# Side-chain replacements in a nanobody against Porphyromonas RimP

The target is ribosome maturation factor RimP from Porphyromonas: MSLDTAIIEKYIQELLSPEEFIVKITLSPSNDIDVIIDSEKGITIERCVTLSKEFEKSFNRDETDFSLQIGSACLTSPFSHPRQYQKHIGKPVRVITKEGVRFDGVLKSYNENSFCVVCSELVKSPDGRHRKRHYQDVEHIFRYEEIKSTTYRFD

The starting binder is a nanobody, numbered sequentially along its chain: QVQLVESGGGLVQAGDSLRLSCAASGRTISDYDMAWFRQAPGKEREFVAAISDPDIFTYYADSVRGRFTISKDNAKNTVNLRMNSLKSEDTAIYYCAAVESRGKLVFGDPDEYDYWGQGTQVTVSS

Predicted complex (target, then binder):
């Protein structure tokens, strides 16, 4: 069986629990396989090791030589899968648009095409005279193609 | 309020490196989004680079990406701009700018920033 990412994805997907998902698969020309997994409940190093062992049982190394590394998504890595948005509902995120705007806020919702972040934004006084800064929660809806990156934000 | 003073400008040859520093006083820079802008004669002030806390985020104008590096030194309360592979097009007055961190920031809009230094001249000769 020759390796390609679709075949690797199929085998890995069969090993995953319902709350686990594949973030990224990389296959080099030399059959170096790198798989990044994430989970709605979090995923441990031990689970990544178990997945590696189960995957290697599924593949016949006599036909195809490969190296395999299965790891978890780094907390600071940009989101690349819709379920990473699901995982972070209600949590602080940083959105950078392709037009060079940063939005720091709380991820409210997402769907197939877009997601919503609520940002606390400074409201300017109409007369320019304010003794106290006023902030309002503003909802921003982003289409995924407008976004350079979305990341979890530590507080 | 925060006060900003730039230093490190000068005359250099194309291809040289230079390090600019922005010393902040009055407030700690950890509460601020910080940026460098520059202005060449007869041109509008243009964005160069920005840096934010808490997770040290950096953003660069396309014209300097890969050549310039912005960094913070919270212990010295300074923001630095290391400029490598300088070109004559980089000749400008470089300004340090700051704004209290907030949820939305348009990096390249000078009107987003409340506090500015007096600037330091960088001249790159061919």
């Amino acid at each position: 069986m020759s390796l390609d990412t679709a075949i690797i994805e199929k085998y890995i997907q069969e090993l995953l629990s319902p709350e686990e998902f594949i973030v990224k698969i990389t296959l080099s020309p030399s059959n170096d396989i790198d798989v990044i997994i994430d989970s709605e409940k979090g995923i441990t190093i031990e689970r990544c090791v178990t997945l590696s062992k189960e995957f290697e049982k599924s593949f016949n190394r006599d036909e195809t030589d490969f190296s395999l590394q299965i790891g978890s998504a780094c907390l600071t890595s940009p989101f690349s899968h819709p379920r990473q948005y699901q995982k972070h509902i209600g949590k602080p995120v940083r959105v950078i648009t392709k037009e060079g705007v940063r939005f720091d806020g709380v991820l409210k919702s997402y769907n197939e095409n877009s997601f919503c972040v609520v940002c606390s934004e400074l409201v300017k006084s109409p007369d320019g005279r304010h003794r106290k800064r006023h902030y309002q929660d503003v909802e921003h809806i982003f289409r995924y193609e407008e976004i350079k990156s979305t990341t979890y934000r530590f507080d | 309020q925060v006060q900003l003073v730039e230093s490190g400008g000068g005359l250099v040859q194309a291809g040289d490196s230079l390090r600019l520093s922005c010393a902040a006083s009055g407030r700690t820079i950890s509460d601020y989004d910080m940026a460098w802008f520059r202005q060449a004669p007869g041109k509008e002030r243009e964005f160069v680079a920005a840096i934010s806390d808490p997770d040290i985020f950096t953003y660069y104008a396309d014209s300097v990406r890969g050549r310039f590096t912005i960094s913070k030194d919270n212990a010295k309360n300074t923001v630095n701009l290391r400029m490598n592979s300088l070109k004559s097009e980089d000749t400008a007055i470089y300004y340090c700018a700051a704004v209290e961190s907030r949820g939305k920031l348009v990096f390249g809009d000078p009107d987003e920033y409340d506090y500015w230094g007096q600037g330091t001249q960088v001249t790159v000769s061919s």

All structures and binding effects here are computational predictions, with no experimental measurements behind them.

## Round 1: G103->A/L105->A

In the binder's CDR3, G103 and L105 form backbone hydrogen bonds with the backbone of target D104 and R102, respectively, and L105 also rests against R102. Would G103->A/L105->A disrupt binding?

Yes, predicted binding is severely disrupted, and the variant has no reliable placement on the target. Alanine can still make backbone bonds, so lost leucine packing or crowding at 103 is a likelier cause, though this pair cannot separate the two. The starting design remains the reference, the best design so far.

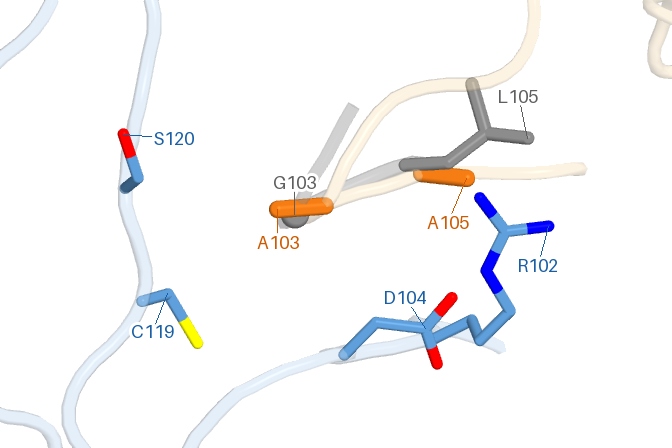
G103->A/L105->A is shown near target R102, D104, C119 and S120, with old side chains gray, new ones orange and target residues blue. Each close-up shows one of several predicted models, with close polar atoms joined by dashes; a bond that most other predictions lack is treated as absent in the text.

## Round 2: Y59->S

Binder Y59, in CDR2, lies against target G100. Does Y59->S favour binding or disfavour it?

The prediction disfavours it, and Y59 stays. S59 makes no lasting contact with the target. Glycine leaves its backbone exposed for a flat ring to cover, and serine is probably too short to reach it.

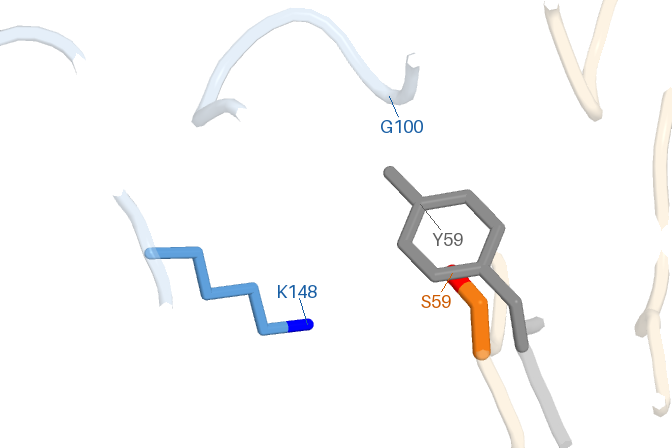
Y59->S is shown with target G100 and K148.

## Round 3: S52->R

Binder S52, also in CDR2, hydrogen-bonds to target R102. What is the verdict on S52->R?

It is predicted to be highly detrimental and is dropped. No dependable complex emerges. A long, positive side chain here would sit close to target R94 and R102, so charge repulsion and crowding are both plausible causes.

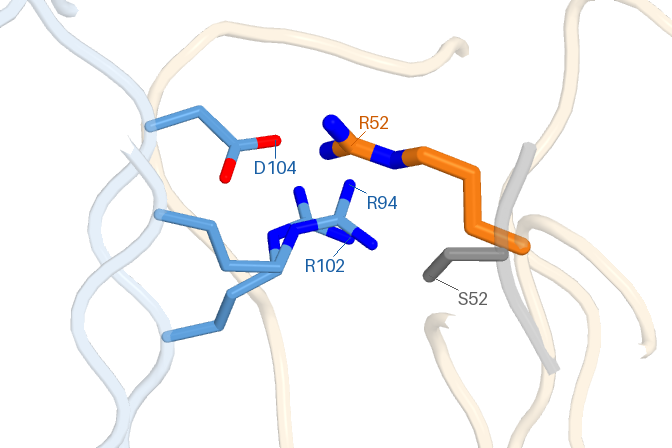
S52->R is laid onto the earlier design's pose beside target R94, R102 and D104.

## Round 4: P54->D/K104->S

Binder P54 in CDR2 only grazes target R94, while K104 in CDR3 lies across target V101, F103 and E121. Does P54->D/K104->S leave affinity intact?

No, predicted affinity drops, and the reference is unchanged. The variant's position on the target becomes uncertain. Serine lacks the long hydrocarbon stem that lysine can press against valine and phenylalanine, which may explain the loss, but D54 could also contribute.

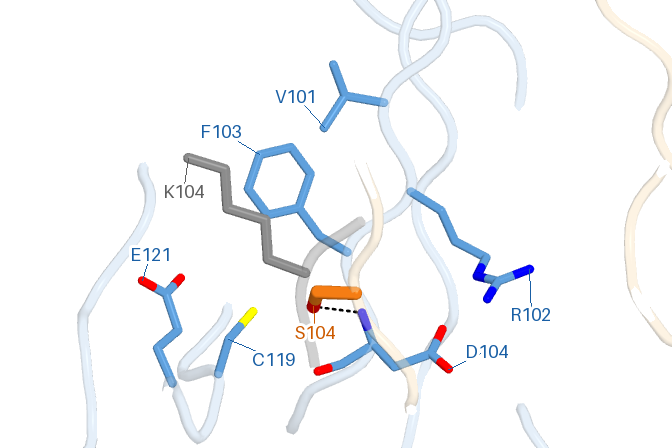
K104->S is shown among target V101, R102, F103, D104, C119 and E121.

## Round 5: F57->Y/G103->A

Binder F57 in CDR2 sits against target R94 and I96, and G103 bonds to the backbone of target D104. What does F57->Y/G103->A do to target engagement?

Engagement is predicted to be stronger, and this variant becomes the reference. A103 keeps the backbone bond, while Y57 only brushes R94. These contacts do not explain the gain, and neither replacement can claim it alone. Since alanine is tolerated at 103 here, L105->A becomes the main suspect in round 1.

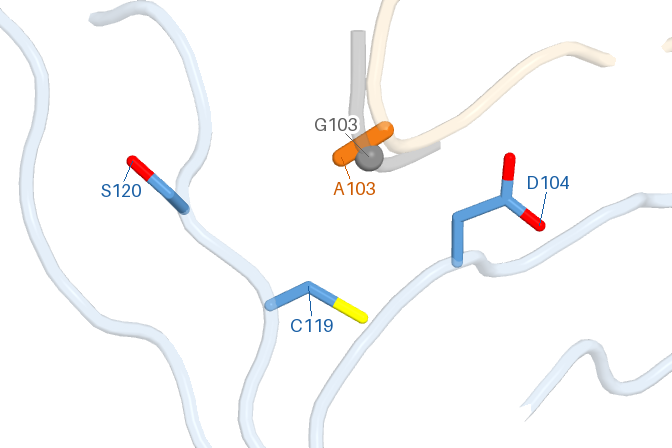
G103->A is shown with target D104, C119 and S120.

## Round 6: L105->Y

Binder L105 holds target R102 through both its backbone and its side chain. Is the L105->Y variant worse at binding than the reference?

Yes, it is predicted to be worse, so leucine stays. Y105 preserves the backbone bond and still leans on R102, but binder F107 loses its own contact with that arginine. The larger ring may disturb the way neighbouring side chains fit around it.

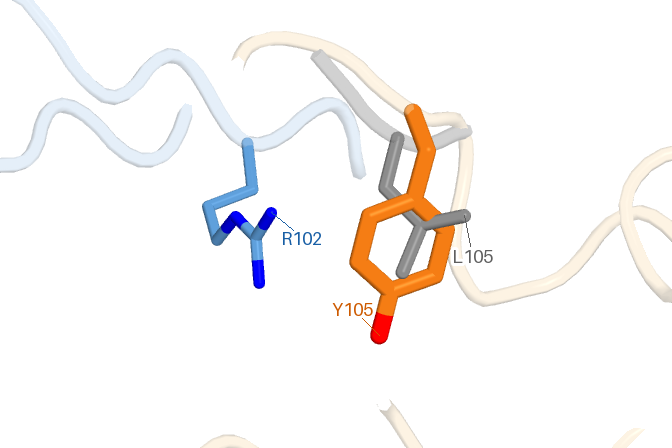
L105->Y is shown beside target R102.

## Round 7: L105->R

The reference still has binder L105 lying along target R102 and bonded to its backbone. Would L105->R disrupt binding?

Yes, modelled binding suffers badly, and the replacement is discarded. The binder finds no well-defined docking position. Arginine would put a positive charge against another arginine. Together with the tyrosine result, this suggests that the site prefers a medium-sized, nonpolar side chain.

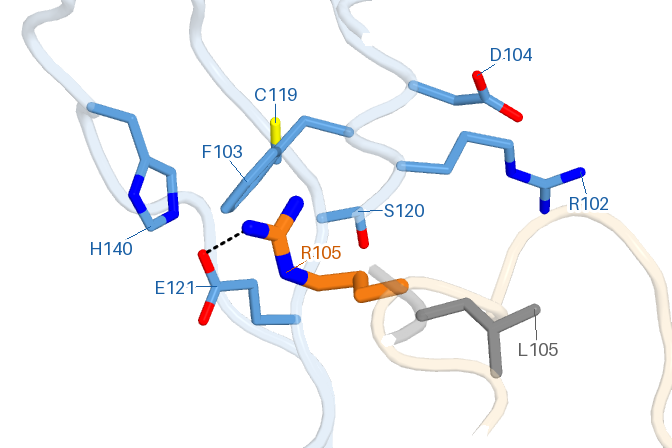
L105->R is shown with target R102, F103, D104, C119, S120, E121 and H140.

## Round 8: S52->T/P54->Y

In CDR2, binder S52 hydrogen-bonds to target R102, and P54 has only a glancing contact with target R94. Does S52->T/P54->Y favour binding or disfavour it?

The prediction favours it, and both replacements enter the reference. The new residues touch little themselves: T52 grazes target R94 and R102, and Y54 grazes target F154. Nearby, however, binder D53 trades a backbone hydrogen bond to R94 for a salt bridge, and binder D55 also pairs with R94, while binder F107 loses contact with target I96. The pair may reshape CDR2 so that its acidic groups face the arginine, though the share of each replacement is unknown.

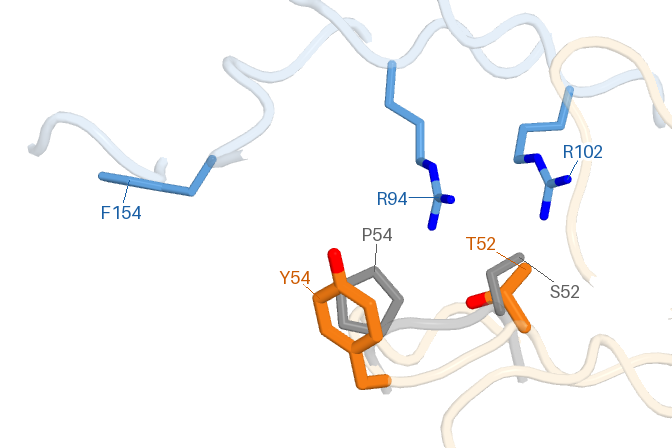
S52->T/P54->Y is shown with target R94, R102 and F154.

## Round 9: D109->N

Binder D109 lies in CDR3 and has no persistent contact with the target. What is the verdict on D109->N?

It appears neutral in the prediction, and the reference keeps D109. N109 likewise stays clear of the target. Removing a charge probably matters little when it has no partner across the interface.

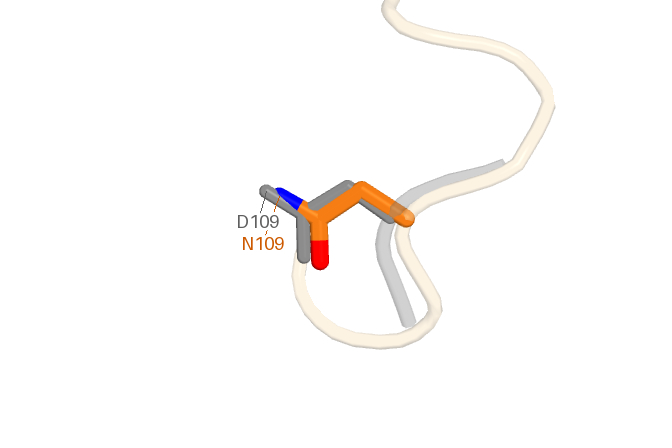
D109->N is shown with no target residue close enough to draw.

## Round 10: D53->S/L105->S

Binder D53 now forms a salt bridge with target R94, and L105 supplies packing and a backbone bond at target R102. Does D53->S/L105->S leave affinity intact?

No, predicted affinity falls sharply, and neither replacement is kept. The complex cannot be modelled with any certainty. Serine offers neither the charge of aspartate nor the nonpolar surface of leucine, so the hold on both arginines may weaken at once.

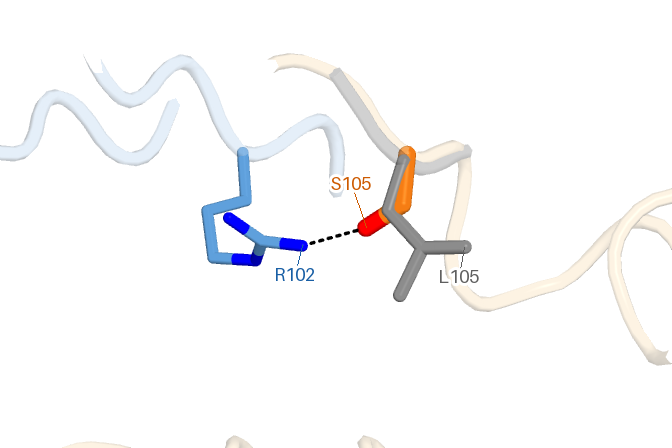
L105->S is shown beside target R102.

## Round 11: D33->Y/D53->A

Binder D33 in CDR1 forms a salt bridge with target R102, as D53 does with target R94. What does D33->Y/D53->A do to target engagement?

Much weaker engagement is expected, so the reference stands. No trustworthy binding arrangement appears. Both replacements remove a negative charge facing an arginine, and tyrosine adds bulk as well. Lost charge pairing is a reasonable explanation, although the damage cannot be assigned to either position.

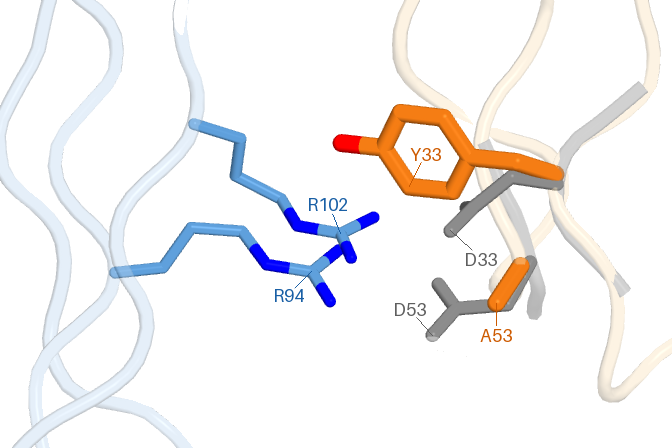
D33->Y/D53->A is laid onto the earlier design's pose beside target R94 and R102.

## Round 12: Y57->T/A103->L

In the current reference, binder Y57 nestles against target I96 and K148 and hydrogen-bonds to the lysine. A103 bonds to the backbone of target D104. Is the Y57->T/A103->L variant worse at binding than the reference?

Yes, it is predicted to be far worse and is set aside. Its placement on the target is unresolved. Threonine probably cannot span the distance that tyrosine covers, and leucine may be too bulky where the two backbones meet. Either effect could be responsible.

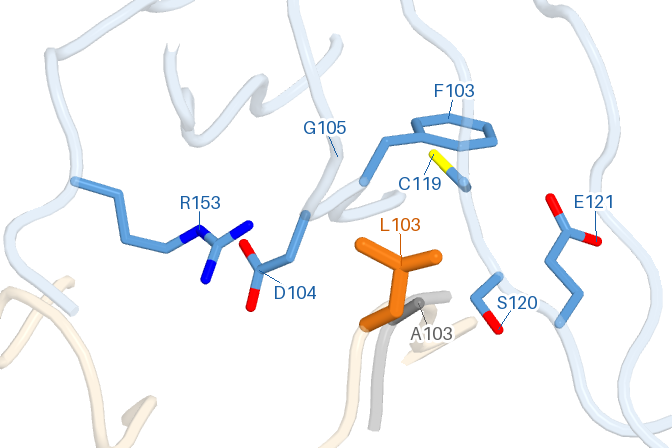
A103->L is laid onto the earlier design's pose among target F103, D104, G105, C119, S120, E121 and R153.

## Round 13: R102->K/A103->P

The binder's own R102, in CDR3, makes a backbone hydrogen bond to the target's R102, next to the bond between binder A103 and target D104. Would R102->K/A103->P disrupt binding?

No, predicted binding looks undisturbed, but without a gain the reference stays as it is. Both bonds survive, and P103 also touches target S120. Lysine preserves the charge, and compact proline can still accept a hydrogen bond through its carbonyl, which may explain the tolerance.

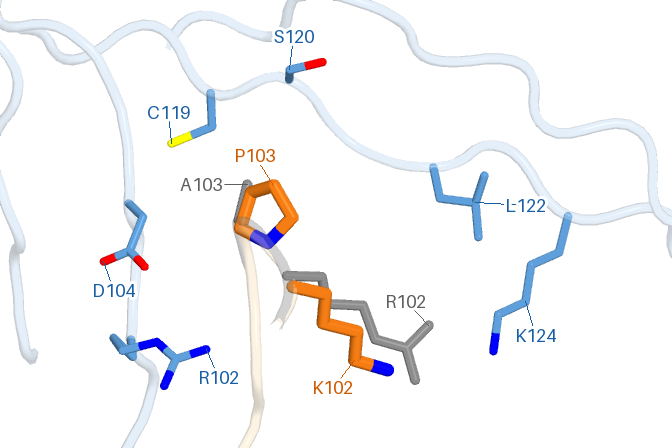
R102->K/A103->P is shown with target R102, D104, C119, S120, L122 and K124.

## Round 14: S101->G

Binder S101 in CDR3 makes only faint contact with target R102. Does S101->G favour binding or disfavour it?

The prediction favours it, making this variant the reference. G101 has no sustained target contact. Elsewhere, binder Y54 settles against target R94, and binder R102 comes near target R133, a pairing of like charges that would not be expected to help. Glycine's backbone freedom may let the binder seat better, but the contacts give no direct explanation.

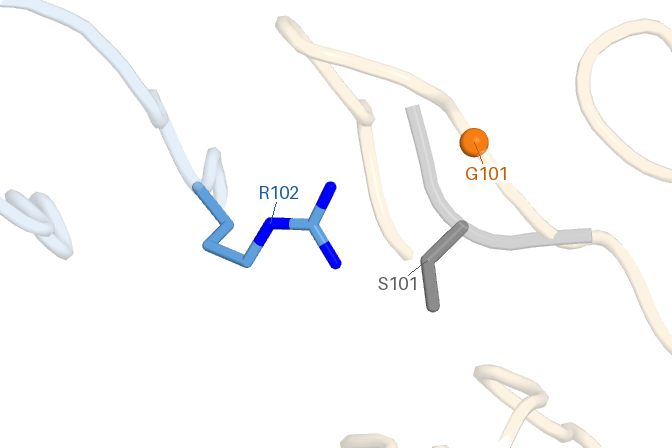
S101->G is shown beside target R102.

## Round 15: D53->E

Binder D53 in CDR2 is salt-bridged to target R94. What is the verdict on D53->E?

It is predicted to be detrimental, and aspartate stays. E53 bridges to both target R94 and R102, and binder R102 is no longer close to target R133. However, the longer side chain also brings its negative charge near target D104. That repulsion, or a strained fit, may outweigh the added salt bridge.

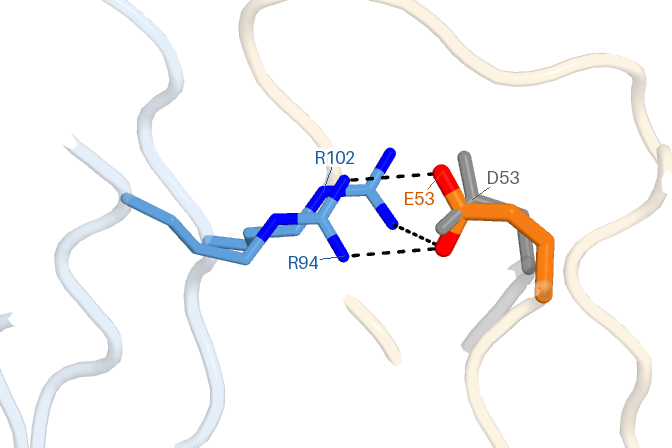
D53->E is shown with target R94 and R102.

## The final design

The best design overall is the round 14 variant, which carries S52->T/P54->Y/F57->Y/S101->G/G103->A. It is predicted to bind far better than the start, with a confidently modelled interface.

Its sequence is: QVQLVESGGGLVQAGDSLRLSCAASGRTISDYDMAWFRQAPGKEREFVAAITDYDIYTYYADSVRGRFTISKDNAKNTVNLRMNSLKSEDTAIYYCAAVEGRAKLVFGDPDEYDYWGQGTQVTVSS

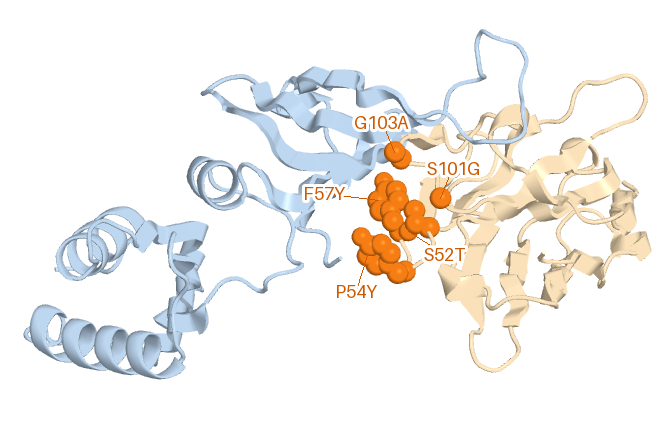
The whole final complex shows the target in pale blue and the binder in pale orange, with side chains that differ from the start as orange spheres.

## What this target wants from a binder

The predictions favour a CDR3 that runs along the target strand from G100 to D104, with backbone bonds from binder positions 103, 105 and 107. Leucine at 105 does better than tyrosine or arginine, and both variants with a small residue there fare badly. Position 103 accommodates compact glycine, alanine or proline, and glycine is preferred to serine at 101. Binder K104, V106 and F107 cover the strand, although their individual contributions remain untested.

Around target R94 and R102, the predictions favour short acidic side chains, represented by binder D33, D53 and D55, with a small residue at 52. Aromatic rings complete the modelled interface: binder Y54 on target R94, Y57 on I96 and K148, and Y59 on E99 and G100.

The predictions argue against placing arginine at binder 52 or 105, lengthening D53, or trimming Y59 to serine. On the less direct evidence of paired replacements, they also discourage removing the acids at 33 and 53, shortening Y57 or K104, and adding bulk at 103.